# Tuning a nanobody against a cyanobacterial HNH endonuclease

A lone phenylalanine is the only aromatic residue in this site on an HNH endonuclease from Cyanophyceae. It sits in a loop leading into a strand of charged residues and leucines, near a helix bearing aliphatic side chains. The structures and binding effects here are all inferred by computation, not observed.

Target sequence: MGRHPQVNQRVVLLLKRQKGICPFCRLFFRDRDLLEIDHIIPRSQGGLDEFKNLQLLHRHCHDAKSAKDSR

Starting nanobody: QVQLVESGGGLVQAGGSLRLSCAASRRTSILLFMAWFRQAPGKEREFVAKISFITGTITYGDSVKGRFTISRDKGKNTVYLQMDSLKPEDTAVYYCAAQFLEGLGDPFLSRFYWGQGTQVTVSS

Modelled complex:
């Protein structure tokens, strides 16, 4: 699951679309940053598991977004 | 661990040329970019050039723009720096750098790596 080539291909495409920037904080991914794949519209709110509904975020940005989404 | 190996440094007369290369050891990680920095004695480390392995975007430092060219080998984690019209002011240790995303994706860890450097000396 975690090492599947399709996951890496997906991450490369997200990085290309995002130009190496986290869309939540608008900063580049820097040394020692932790990064996670995030559903733009959460699955719990009807978001689909498809590429256009995915983004790559800093872990701390993902946590912040998740807190806002659950409100 | 990623190892970066620089080569191509040396002594050259002003106006001359050198080509540096840097190879990163193979990994299953995602390579974001490779870059060159330099440091002359008594000075802070200076950005020279970088190339994104994701988009192909290239950026140069102001002091080398127009004289230096960064490129990569598509089939390898290897970057080159062609240095033309060299000046004594270009004398420095040149460092290769690379940024990778490591891990299995829950989460990825972004890591920056440095080479040991290669000396470039430009005599008048």

Numbering runs sequentially along each chain, with no antibody scheme. Edits are always in the nanobody, and each variant is built on the best design so far, called the reference.

At the start, the binder's CDR3 pairs backbone to backbone with the target strand from Arg32 to Leu35. Its Ile30 (CDR1) and Ile54 (CDR2) rest on the target helix spanning Asn8 to Lys16.

## 1. Q99L

Benchmarked against the starting design, the Q99L variant ranks lower for predicted binding. Gln99 in CDR3 hydrogen-bonds to the backbone of target Phe29. Leucine cannot do that and instead lies against target Arg30 and Asp31, probably a poor exchange in such polar surroundings. The edit is dropped.

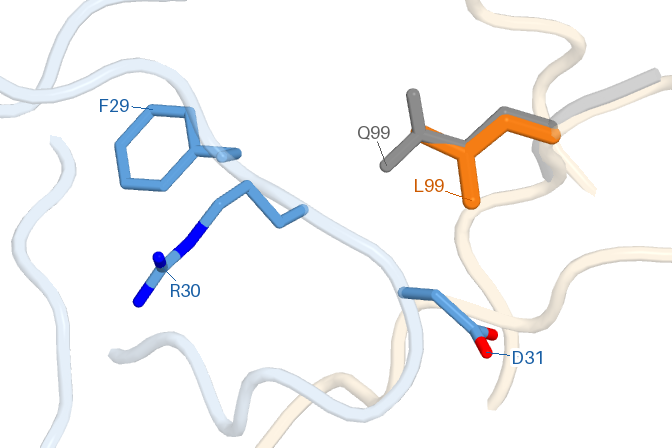
Q99L beside target Phe29, Arg30 and Asp31, with the old side chain gray, the new one orange and target residues blue. Dashes in these pictures mark polar contacts in a single prediction; some don't hold up in repeat predictions, and the text doesn't count them.

## 2. L104F + F108D

The L104F + F108D variant is predicted to be a much weaker binder than the reference. It has no reliable modelled pose. In CDR3, Leu104 has no lasting contact to lose, whereas Phe108 covers target Val11 and pairs with the Leu35 backbone. A charge in that greasy spot is the likelier culprit, though neither edit is isolated. Both are dropped.

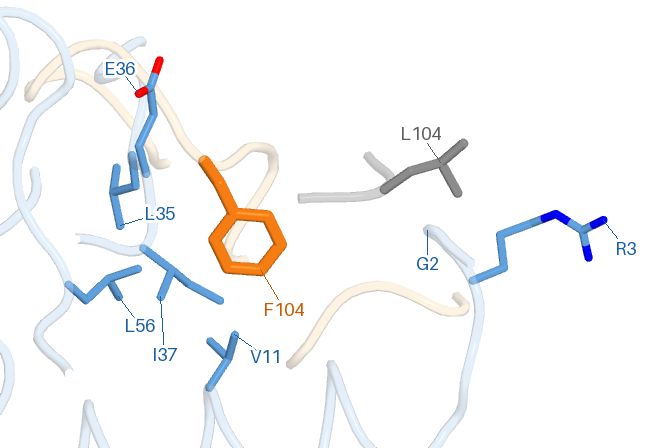
L104F overlaid on the earlier pose, near target Val11, Leu35 and Glu36.

## 3. L104Y + P107S + F108L + S110M

When L104Y + P107S + F108L + S110M is introduced into the reference, predicted binding improves. Tyr104 now reaches target Leu34, and Ser107 offers target Glu36 a hydrogen bond that proline cannot. Leu108 keeps the Val11 contact and adds target Met1. Met110 trades serine's hydrogen bond to the target's Arg30 backbone for packing against Phe29 and Arg30.

The strand pairing survives, although binder Gln99 loses its hydrogen bond. No single edit can take the credit, and all four enter the new reference.

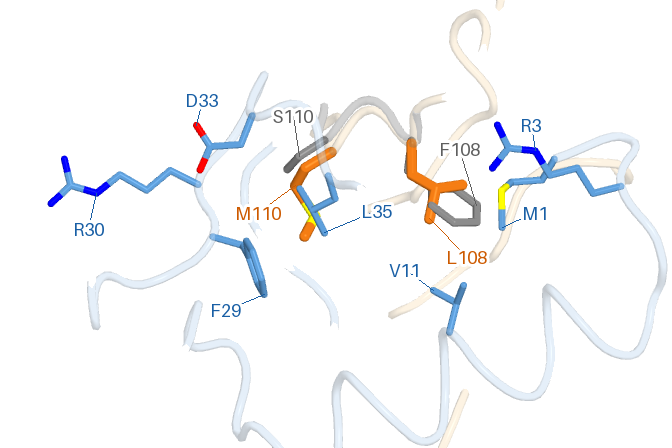
S110M and F108L with target Met1, Val11, Phe29, Arg30 and Leu35.

## 4. I30L + L108V + L109M + F112I

Swapped into the reference, I30L + L108V + L109M + F112I hardly alters predicted binding. The pose shifts, with binder residue 30 moving to target His4 and Val7. Binder Gly105 gains backbone hydrogen bonds to target Gln6 and Asn8, while Tyr104 and Ser107 leave target Leu34. Positions 108, 109 and 112 keep their main partners, so gains and losses may cancel. The reference stays.

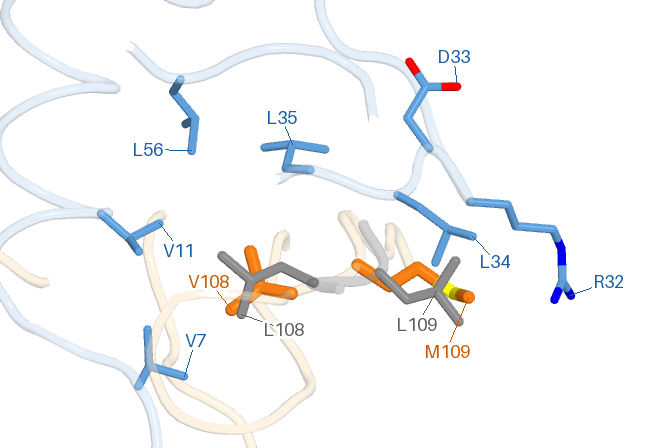
L108V and L109M with target Val7, Val11, Arg32, Leu34 and Leu35.

## 5. T55E + G103L + G105D + L109V

Introduced into the reference, T55E + G103L + G105D + L109V produces a large loss in predicted binding. The new contacts look attractive: Glu55 in CDR2 forms a salt bridge with target Lys16, and Asp105 makes a backbone hydrogen bond to target Arg3. Val109 still meets target Arg32 and Leu34, but binder Tyr104 and Ser107 lose Leu34. Replacing two flexible glycines may strain CDR3. The set is dropped.

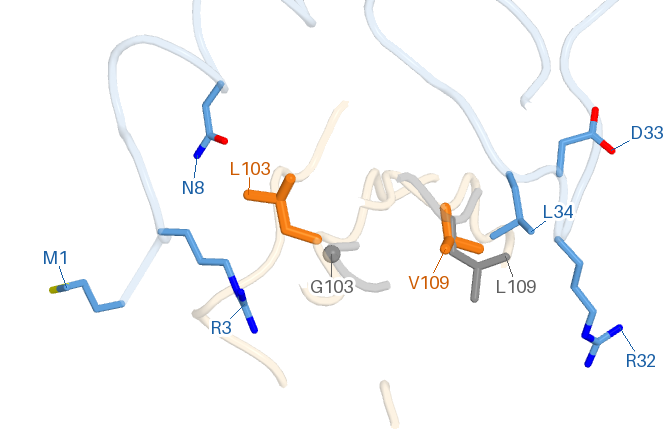
L109V and G103L with target Arg3, Asn8, Arg32 and Leu34.

## 6. F112E

Benchmarked against the reference, the F112E variant ranks about equally for predicted binding. Either residue at this CDR3 position touches target Asp31 and hydrogen-bonds to it through the backbone. Glutamate brings like charges together at no evident net cost, suggesting that the backbone matters more here than the side chain. The reference is unchanged.

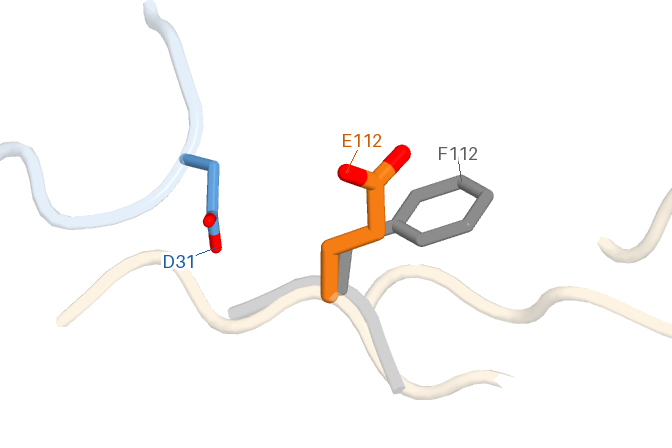
F112E next to target Asp31.

## 7. S29Y

The S29Y variant, set against the reference, is an essentially equivalent binder in the prediction. Neither serine nor tyrosine at this CDR1 position holds a lasting contact with the target, so the ring seems to add nothing. Ser29 stays.

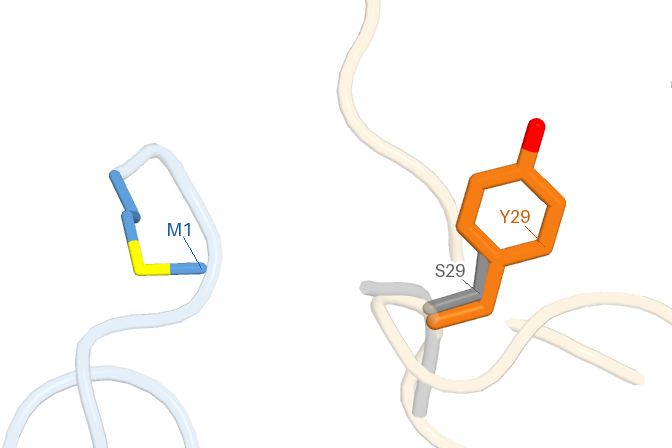
S29Y with target Met1.

## 8. L108I

When L108I is introduced into the reference, predicted binding is essentially unchanged. Isoleucine keeps the contact with target Val11 and the pairing with Leu35, exchanging Met1 for Val7. Either isomer apparently suits this hydrophobic patch, and Leu108 stays.

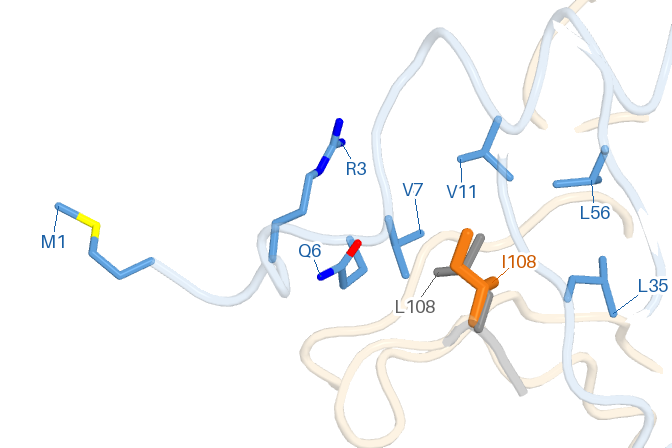
L108I among target Met1, Val7, Val11 and Leu35.

## 9. E102I + F112E

Swapped into the reference, E102I + F112E boosts predicted binding. Glu102 in CDR3 only grazes target Met1, and Ile102 has no steady partner. Glu112 holds target Asp31 as in variant 6, and binder Ser107 settles against target Glu36.

Since F112E alone is neutral, the gain probably comes from E102I or the combination, though direct contacts do not explain it. Both edits carry forward.

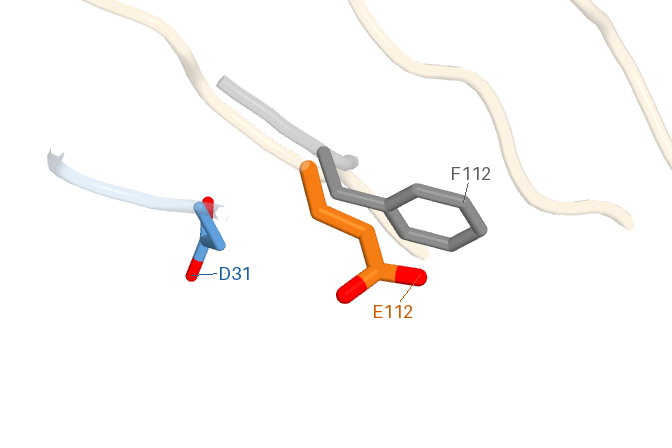
F112E alongside target Asp31.

## 10. I30V + S107Q

Introduced into the reference, I30V + S107Q produces a loss in predicted binding. Val30 keeps target Asn8 and Val11 and adds Val12. Gln107 still hydrogen-bonds to target Glu36, but gives up serine's bond to Arg59 and its contact with Leu34. The longer side chain may fit poorly, although I30V could contribute. Neither is kept.

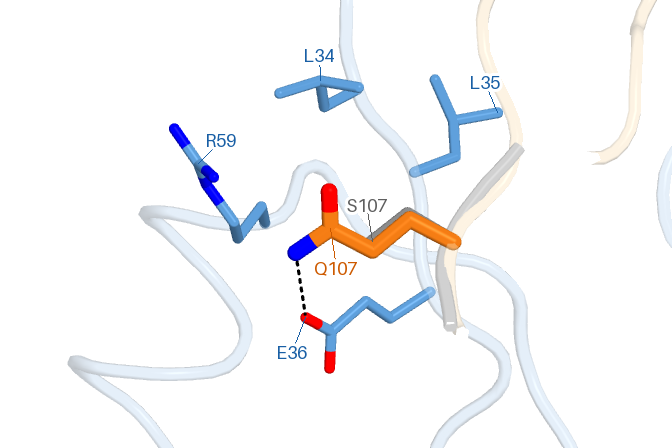
S107Q with target Leu34, Glu36 and Arg59.

## 11. L32V + Y104L + L108A + L109P

Benchmarked against the reference, the L32V + Y104L + L108A + L109P variant ranks far lower for predicted binding. Its placement is too uncertain to read contacts from. The original side chains cover target Leu15 (from 32), Leu34 (from 104 and 109) and Val11 (from 108). Alanine offers less hydrophobic surface, and proline could distort the paired stretch of CDR3. All four edits are discarded.

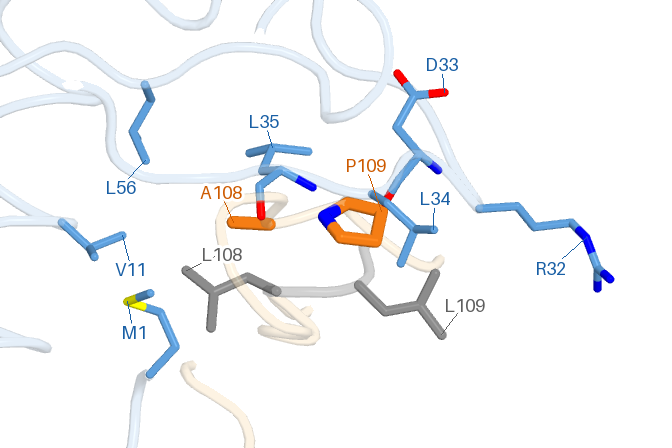
L108A and L109P overlaid on the earlier pose, near target Val11, Arg32, Leu34 and Leu35.

## 12. L32T

The L32T variant, set against the reference, is predicted to be a stronger binder. Leu32 in CDR1 leans on target Leu15, which threonine only brushes. Binder Ile54 now reaches Leu15 and Ile30 gains target Val12, while Ser107 loses some packing. The smaller residue may let its neighbors settle onto the helix. This becomes the reference.

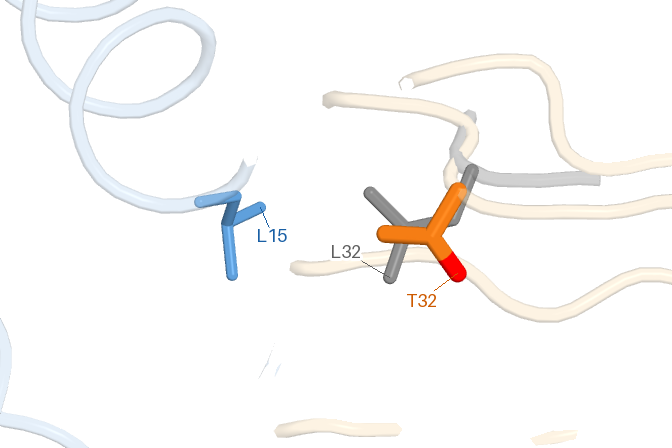
L32T beside target Leu15.

## 13. L101F + G105A + S107D + L108V

When L101F + G105A + S107D + L108V is introduced into the reference, predicted binding is greatly weakened. No dependable pose emerges. Aspartate replaces the serine bonded to target Glu36, plausibly causing repulsion, and phenylalanine may crowd the spot where binder Leu101 meets target Leu35. Val108 is tolerated in variant 4, but this variant again removes Gly105. The causes cannot be separated, and the reference stays.

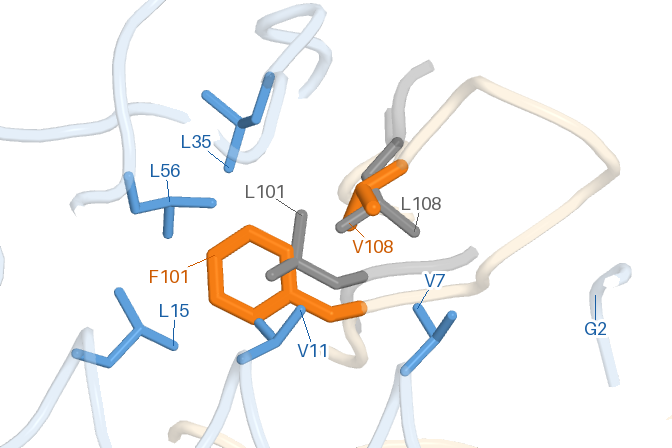
L108V and L101F with target Val7, Val11, Leu15 and Leu35.

## 14. I54D + S107T

Swapped into the reference, I54D + S107T severely impairs predicted binding. Ile54 spans target Val12, Leu15 and Lys16, whereas aspartate retains only Val12. Thr107 preserves the hydrogen bond to target Glu36, so a charge on the hydrophobic helix face is the stronger suspect. Binder Leu101 and Tyr104 also lose their target leucines, despite a new salt bridge from Arg111 to target Asp31. Both edits are dropped.

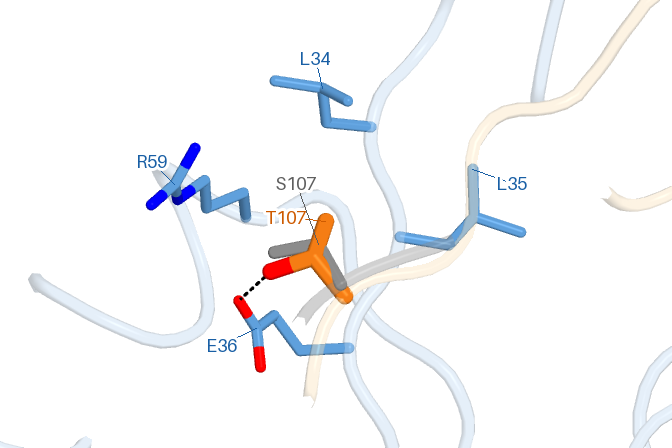
S107T with target Leu34, Glu36 and Arg59.

## 15. T28N + D106G

Introduced into the reference, T28N + D106G produces little net change in predicted binding. Thr28 in CDR1 skims target Arg3 and Asn8, and Asn28 drifts clear. Position 106 in CDR3 only brushes target Glu36 either way. Both positions appear peripheral, and the reference stands.

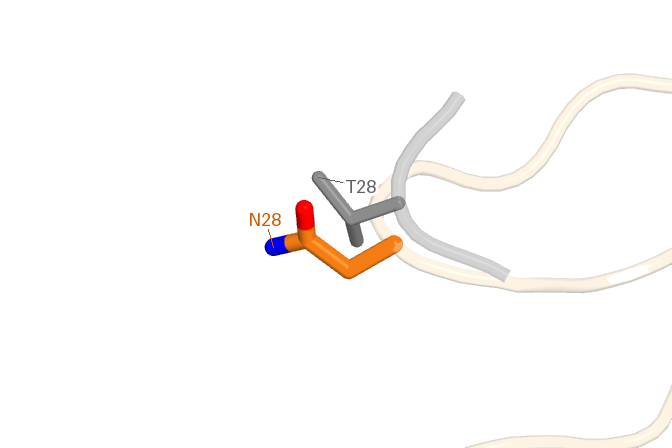
T28N, with no target residue close enough to draw.

## 16. T28I + I54V + D106T + R111K

Benchmarked against the reference, the T28I + I54V + D106T + R111K variant ranks lower for predicted binding. Positions 28, 106 and 111 make only glancing contacts before and after. Val54 keeps target Leu15 and Lys16 but loses Val12, a plausible though unisolated cause. The edits are not kept.

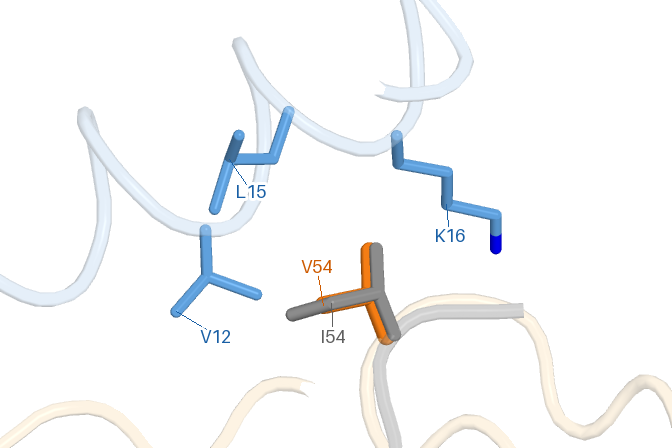
I54V against target Val12, Leu15 and Lys16.

## What this target wants from a binder

The best design is variant 12, carrying L32T + E102I + L104Y + P107S + F108L + S110M + F112E. Its predicted binding is far better than the start's, with moderate confidence in the modelled interface.

Final sequence: QVQLVESGGGLVQAGGSLRLSCAASRRTSILTFMAWFRQAPGKEREFVAKISFITGTITYGDSVKGRFTISRDKGKNTVYLQMDSLKPEDTAVYYCAAQFLIGYGDSLLMREYWGQGTQVTVSS

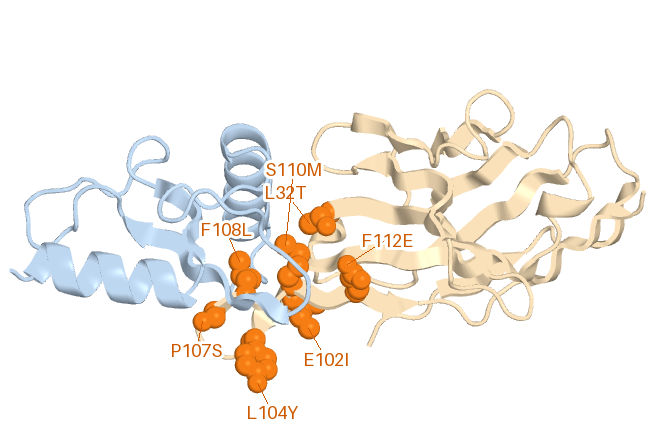
The final complex, with the target pale blue, the binder pale orange and the changed side chains as orange spheres.

The predictions favor a CDR3 that pairs with the target strand, through position 108 to Leu35 and position 110 to Arg32 and Asp33. Around that pairing, they favor an aliphatic residue at 108 over target Val11, Leu101 on Leu35, Tyr104 and Leu109 on Leu34, and Met110 against Phe29. A small hydroxyl side chain at 107 suits target Glu36, while 112 accepts varied side chains.

On the target helix, they favor isoleucines at binder positions 30 and 54, with threonine preferred to leucine at 32. Binder Gln99 is preferred to leucine, at least in the starting design.

Variants with an acid at 54, 107 or 108, proline at 109, or a replacement for Gly105 all fare badly in the predictions. Those edits come bundled with others, so they are suspects to avoid, not proven causes. A new salt bridge is no assurance of better predicted binding when hydrophobic contacts are lost along with it.